# A nanobody against a DUF4031 domain-containing protein

The site on this DUF4031 domain-containing protein from Actinomycetes poses a mixed chemical problem. Its loops and helices present hydrophobic side chains among charged and polar ones, so a binder has to cover greasy surface without stranding groups that need hydrogen bonds. All the structures and outcomes described here are model predictions, and none comes from an experiment.

Target sequence: MTVYVDNARIPARVGRHATTWSHLFADTQDELHAFAARLGLRRSWFQDPVKIGKPFKARPGSRAAENWHYDVTESKRAQAVRLGAVEVSWRDAVAIINARYQAGQGAESEMEKQA

Starting nanobody: QVQLQESGGGVVGPGGSLRLACAFSGRTSSIDIMAWFRQTPGEERDFVAAISLEGGDTSYGDFVEGRFTITRDNAKNTVNLQMNFLKPEDTADYYCAALNWYLGFERPAYWGQGTQVTVSS

Modelled complex:
Amino acid sequence: MTVYVDNARIPARVGRHATTWSHLFADTQDELHAFAARLGLRRSWFQDPVKIGKPFKARPGSRAAENWHYDVTESKRAQAVRLGAVEVSWRDAVAIINARYQAGQGAESEMEKQA
Amino acid sequence: QVQLQESGGGVVGPGGSLRLACAFSGRTSSIDIMAWFRQTPGEERDFVAAISLEGGDTSYGDFVEGRFTITRDNAKNTVNLQMNFLKPEDTADYYCAALNWYLGFERPAYWGQGTQVTVSS
């Protein structure tokens, strides 16, 4: 069970300061929430694509819906790595999440065939 | 990678209409959303409209006020922006953008070159 932090460093502003966000995610949401708590992240900062999203919310069951994460600053990103998060490129993160999504689609298809 | 080509910009009078088009091609498997942004000199790009490619959901910037309609043609890999009741403040460079489901709204994965819309009084 693995926690990941990417290198996206998405530009953002906090007040008048330029900063960046990277995604912190994991193999499961429970694992992610536990790790985020160790980083001092508040649960309310969790980004659930089906509940919040721009320009609109992700459809449940879609690939975009699997992009649940926390946003971390450079400081928290470094702390996450020290606590054992695996650094990945954002392209590798896409591949990880897409593979998980595809595996889930296969399982659902097999269930539907049985119905 | 992904290439975006805008067309349809031009000059119209107040209350006029224009239809912008964006053709996209290349490796599009990570692209979930197509969007339009606009920019005036010295300003950051403002969100205009977005459409999801899978479900057809749409979203618009507040200033659109029901005047613009974004549509898609997935068979042709195009997205259109129908702009009606144009006002002088709609004058801007209009950019097509492709968003992947991972990077999202804050970091569009690809941008077009832009097409100028001028609404002259």

Numbering runs sequentially along each chain, without an antibody scheme. At the start, binder I33, F47 and several CDR2 residues gather around the target's P55–F56 loop, while W101 and Y102 of CDR3 reach target N67, V94 and I97. Each step alters the working design, the best so far, and is judged against it.

## The CDR1 edge, CDR2 flank and CDR3 core

Step 1, S30->T, is predicted to be tolerated, with no real change. Neither serine nor threonine makes a lasting target contact from this CDR1 position, so the extra methyl has nothing evident to offer. S30 stays.

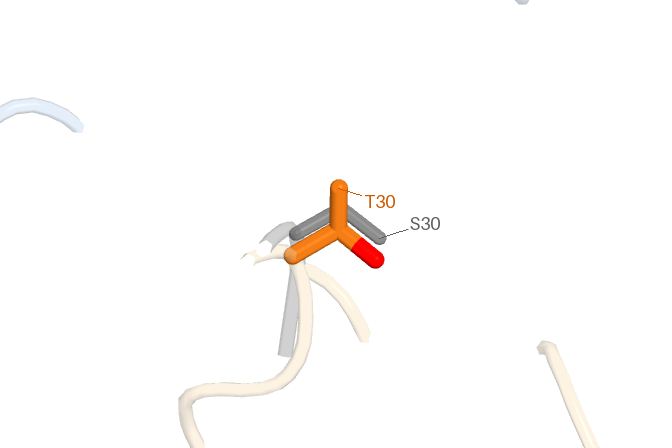
S30->T, with the old side chain gray and the new one orange; target residues, blue in other close-ups, are too distant to be drawn. These views use one predicted model apiece and draw its polar contacts as dashes; some don't hold up in repeat predictions, and the text doesn't count them.

Step 2 combines S52->D/G55->Y/L103->F and is predicted to be advantageous. Binder Y55 lies against target R59 and S62, where glycine only grazed R59. F103 keeps leucine's contact with target W90 and extends to A8 and I10, while D52 meets target F56 as serine did. Elsewhere, binder L99 reaches target P55, and E106 hydrogen-bonds to target H23, though near the like-charged D71. Binder E44 loses its salt bridge to target R13, and Y102 some packing against target D6 and W90. The new rings plausibly cover more surface, but no replacement can take sole credit. All three enter the working design.

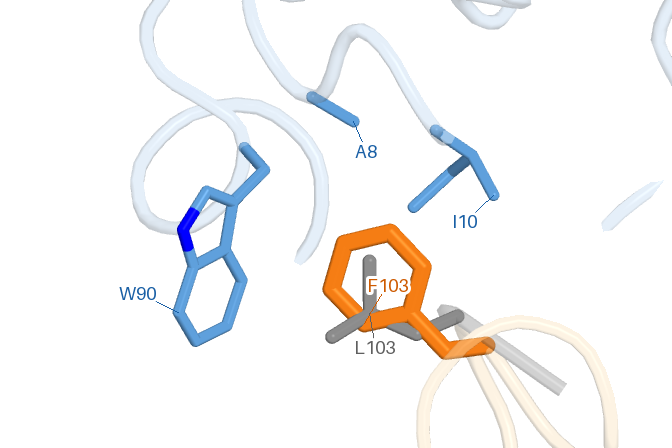
L103->F beside target A8, I10 and W90.

In step 3, S59->D/W101->Y/Y102->F is predicted to be severely damaging. The nanobody can no longer be placed reliably, so only the old contacts offer clues. Binder S59 hydrogen-bonds to the target P55 backbone, W101 spans target R63, A64, N67, V94 and I97, and Y102 hydrogen-bonds to target D6 and H23. Removing the hydroxyls and shrinking the indole could each contribute.

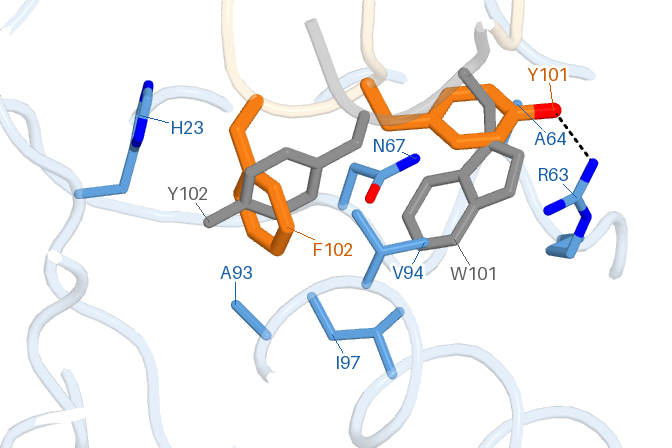
W101->Y/Y102->F with target H23, R63, A64, N67, A93, V94 and I97.

Step 4, Y55->D, is predicted to be damaging. Aspartate forms a salt bridge with target R59 but gives up the ring's packing against R59 and S62. Covering this arginine seems worth more than pairing with its charge, perhaps because a carboxylate is costly to desolvate.

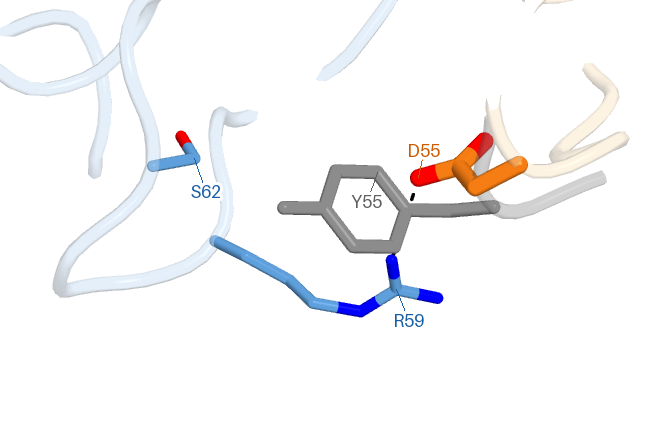
Y55->D beside target R59 and S62.

For step 5, D52->S/Y55->G/R107->Y, the predicted effect is severely damaging. Binder S52 still meets target F56, but glycine leaves target R59 and S62 uncovered. Y107 rests on target I10 and P11, where arginine only brushed A8, I10 and W90, and binder E106 loses its hydrogen bond to target H23. Losing the ring at 55 is a plausible part of the cost.

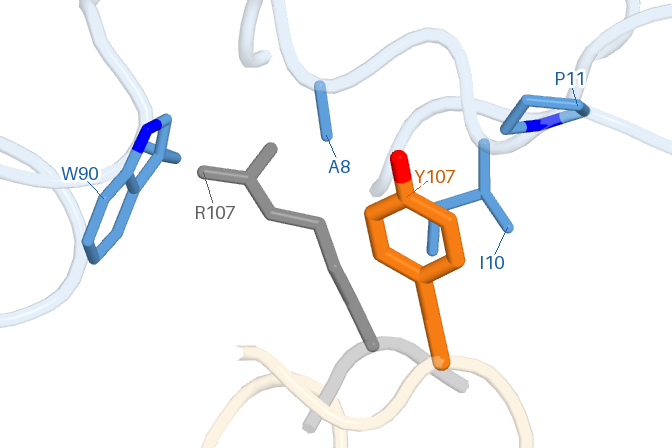
R107->Y with target A8, I10, P11 and W90.

## Along the CDR3 loop

Step 6, F105->Q, is predicted to be damaging. Phenylalanine sits against target P55, whereas glutamine lies along K54. Binder W101 also slides from target R63 and N67 toward F56 and A58, losing its backbone hydrogen bond. A new salt bridge from binder D32 to target R63 does not compensate. Aromatic faces suit proline rings, and this pairing may steady the rest of CDR3.

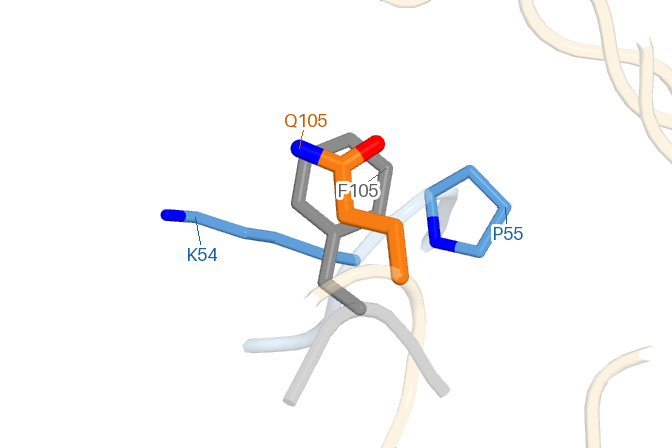
F105->Q beside target K54 and P55.

Y102->L, in step 7, is predicted to be severely damaging. Leucine cannot reproduce tyrosine's side-chain hydrogen bonding to target D6 and H23, and it loses target A93 and V94, although it touches H69 and its backbone bonds to H23. The nanobody shifts, and binder W101 again leaves target R63. This pocket appears to need a long ring with a polar tip.

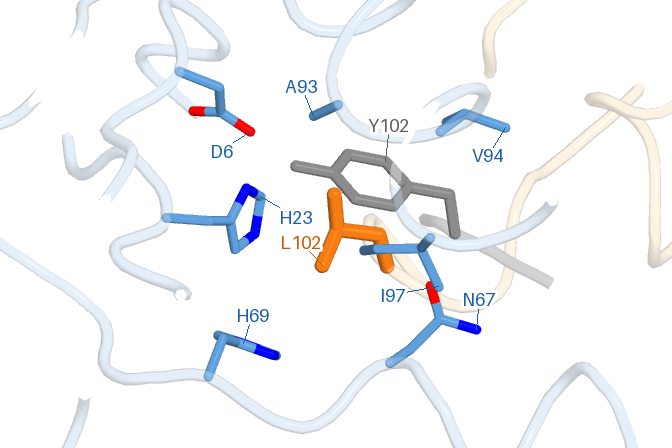
Y102->L among target D6, H23, N67, H69, A93, V94 and I97.

Step 8 makes Y55->F/G104->Y/R107->Y, a set predicted to be damaging. Binder F55 keeps target R59 but not S62, and Y107 settles on target I10. Y104, for all its bulk, only skims target K54, F56, A58 and A64, while binder L99 loses target P55. The added volume seems to buy little, though the cost cannot be assigned to one position.

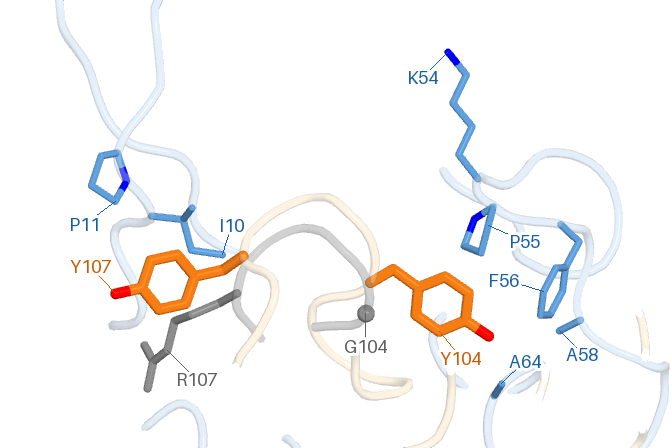
G104->Y/R107->Y with target I10, P11, K54, P55, F56, A58 and A64.

Step 9, Y55->F/F103->T/R107->Y, is predicted to be damaging. Binder F55 retains tyrosine's contacts, but T103 holds only target I10, releasing A8 and W90. Y107 gains target I10 and P11, and the bond from binder E106 to target H23 disappears. Threonine is probably too short to span this hydrophobic patch, although Y107 may share the blame.

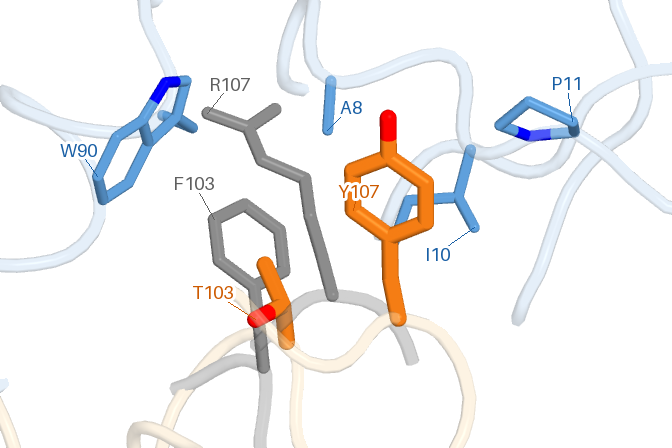
F103->T/R107->Y with target A8, I10, P11 and W90.

## The rim of the interface

In step 10, Y55->F alone is predicted to be tolerated, leaving the design about level. Phenylalanine covers target R59 and S62 as tyrosine does. Together with step 4, this suggests that the ring matters and its hydroxyl is dispensable, and it points to the other replacements as the trouble in steps 8 and 9. The working design keeps Y55.

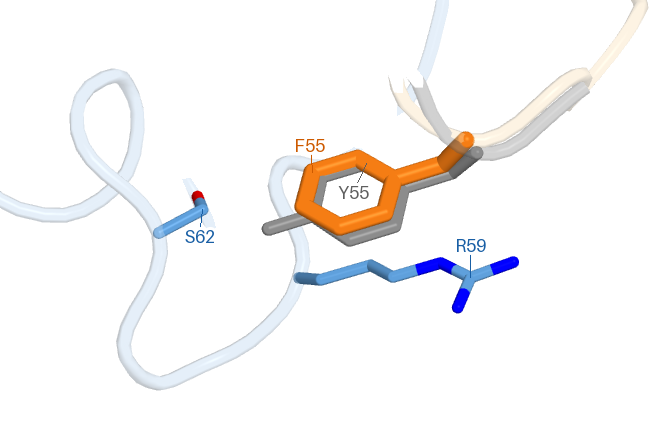
Y55->F beside target R59 and S62.

Step 11, A109->L, is predicted to be advantageous. Alanine has no persistent partner, whereas leucine reaches target W90. Binder Y102 also regains that tryptophan, and F105 forms a backbone-to-backbone hydrogen bond with target K54. The longer aliphatic side chain plausibly completes a hydrophobic cluster around the indole and helps seat CDR3. L109 joins the working design.

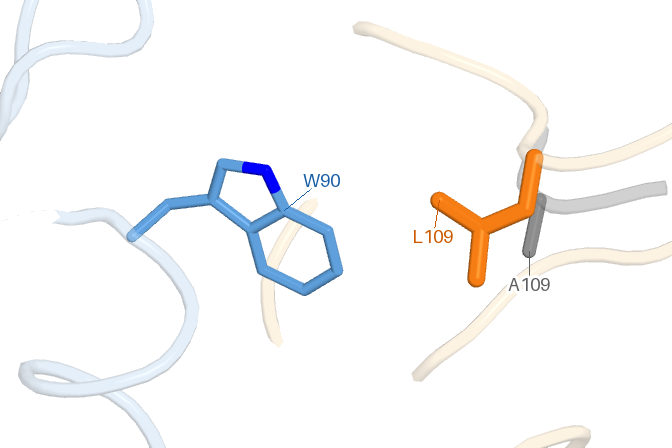
A109->L beside target W90.

## Around the target's K54–R59 loop

I33->P, in step 12, is predicted to be damaging. Proline touches target P55 and F56 just as isoleucine does, so the local contacts do not explain the result. The backbone bond from binder F105 to target K54 is lost, which may reflect an indirect effect of constraining CDR1.

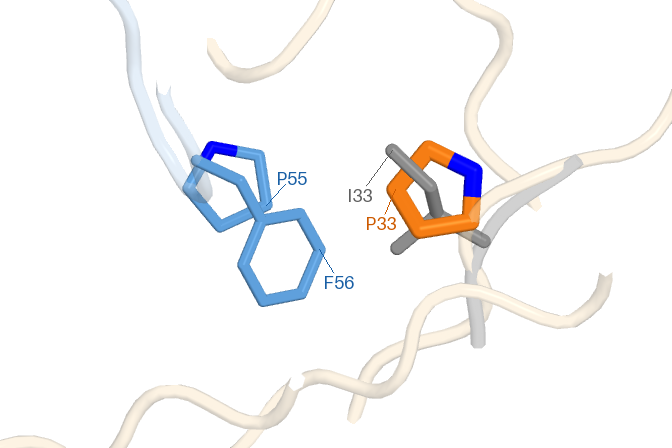
I33->P beside target P55 and F56.

Step 13 brings G104->D, which is predicted to be damaging. Glycine lightly touches target K54 and P55; aspartate merely grazes the lysine and forms no salt bridge. Binder A50 loses target F56, and L99 loses target P55. Glycine's small size or backbone freedom may let the two proteins' loops fit together.

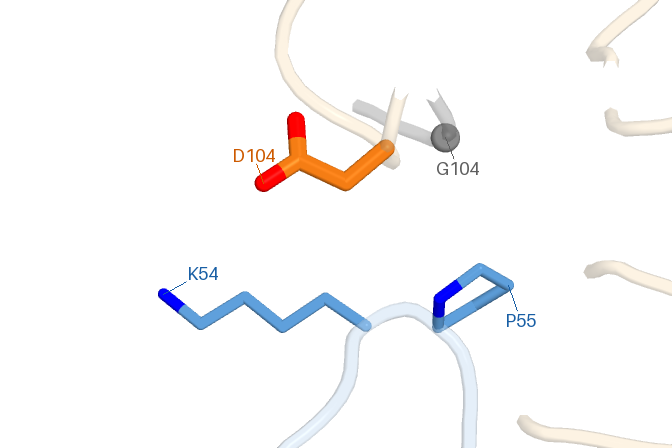
G104->D beside target K54 and P55.

In step 14, S59->I/L99->W/F103->L is predicted to be severely damaging. Isoleucine keeps target F56 but lacks serine's hydroxyl for bonding to the P55 backbone. Binder W99 finds no stable partner where leucine met target P55, and L103 gives up target A8. The hydrogen bonds from binder F105 and E106 to target K54 and H23 also go, so the losses are spread across the site.

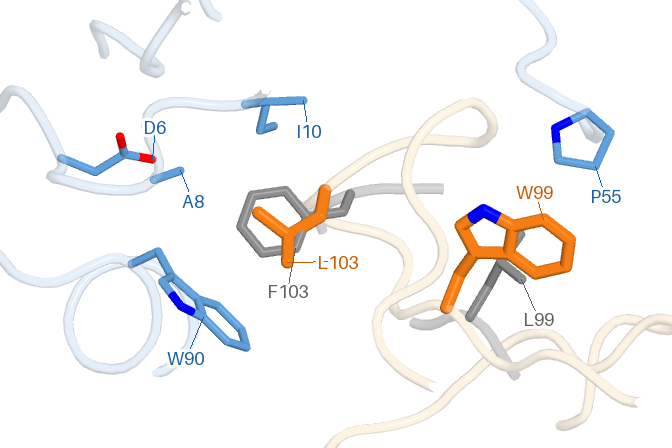
L99->W/F103->L with target D6, A8, I10, P55 and W90.

## The CDR3 aromatics and CDR2 strand

Step 15, A50->F/W101->Q/Y102->V, is predicted to be severely damaging. No dependable arrangement of the complex emerges. Glutamine and valine remove the rings that lie against target N67, V94 and I97, and phenylalanine may crowd target P55 and F56 where alanine fits. Step 7 makes binder position 102 a likely contributor without clearing the others.

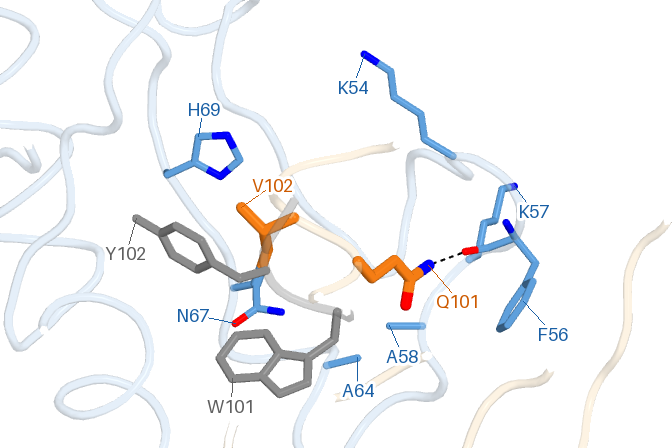
W101->Q/Y102->V with target K54, F56, K57, A58, A64, N67 and H69.

Step 16 repeats F105->Q, now with L109 present, and is predicted to be damaging. Glutamine preserves the backbone bond and packing with target K54 but loses P55. Binder W101 again drifts toward target F56 and A58, away from R63 and V94. The recurrence supports the idea that the ring at 105 helps position its neighbors.

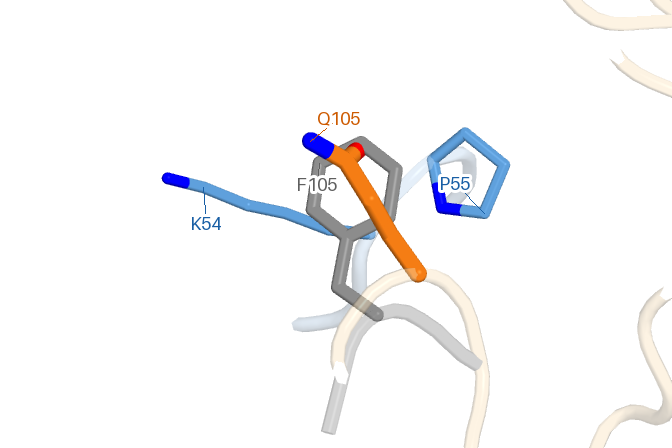
F105->Q with target K54 and P55.

The combination in step 17, Y55->F/F103->T/G104->Y, is predicted to be severely damaging. Binder T103 loses target A8, I10 and W90 altogether. F55 covers target R59 and S62, and Y104 leans on target K54 and P55, but binder F105 loses its backbone bond. Since F55 alone was tolerated, suspicion falls on positions 103 and 104.

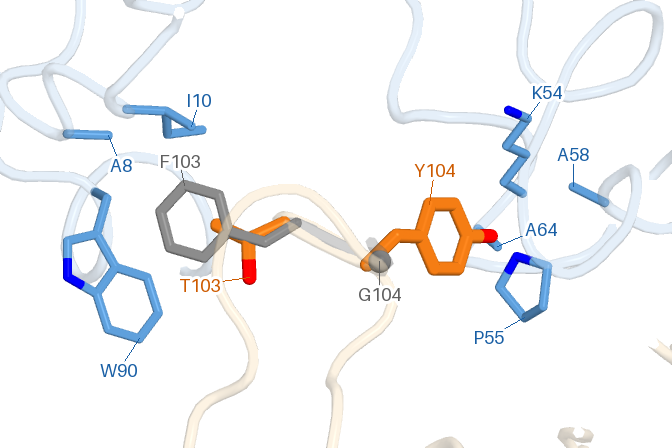
F103->T/G104->Y with target A8, I10, K54, P55, A58, A64 and W90.

Step 18, D57->I/T58->R/S59->I, is predicted to be damaging. Both isoleucines contact target F56, but the salt bridge to target R59 and the hydrogen bond to the P55 backbone vanish. Binder R58, like threonine, hardly reaches target F56. Binder I33, A50 and L99 all release target P55, and a new salt bridge from binder E106 to target K54 does not make up the difference. The original polar contacts may hold this hydrophobic loop in register.

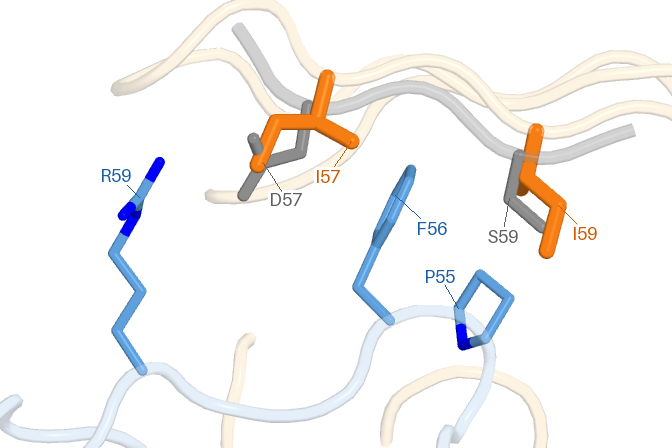
D57->I/S59->I with target P55, F56 and R59.

## The whole interface

The best design overall comes from step 11 and carries S52->D/G55->Y/L103->F/A109->L. It is predicted to be far better than the start, with moderate confidence in its modelled interface.

Final nanobody: QVQLQESGGGVVGPGGSLRLACAFSGRTSSIDIMAWFRQTPGEERDFVAAIDLEYGDTSYGDFVEGRFTITRDNAKNTVNLQMNFLKPEDTADYYCAALNWYFGFERPLYWGQGTQVTVSS

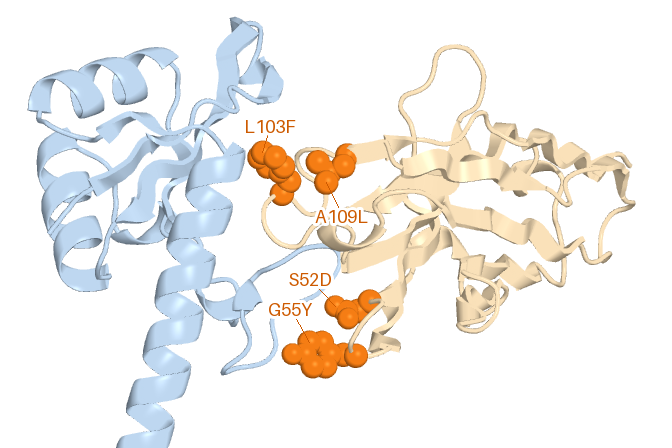
The final complex, with the target pale blue, the binder pale orange and side chains that differ from the start as orange spheres.

The predictions favor a binder with an aromatic CDR3: W101 across target R63, A64 and V94, Y102 bonded to target D6 and H23, and F105 against target P55. Single replacements support Y102 and F105, while the case for W101 rests on contacts and combined changes. Around target W90 they favor hydrophobic reach, from leucine at binder 109 and probably phenylalanine at 103.

At the target's P55–R59 stretch, the preferred binder has isoleucine at 33, an aromatic ring at 55 and glycine at 104, and probably the polar anchors D57 and S59. The predictions argue against shrinking the CDR3 rings, putting proline at 33, or placing aspartate at 55 or 104 simply because a positive target residue lies nearby.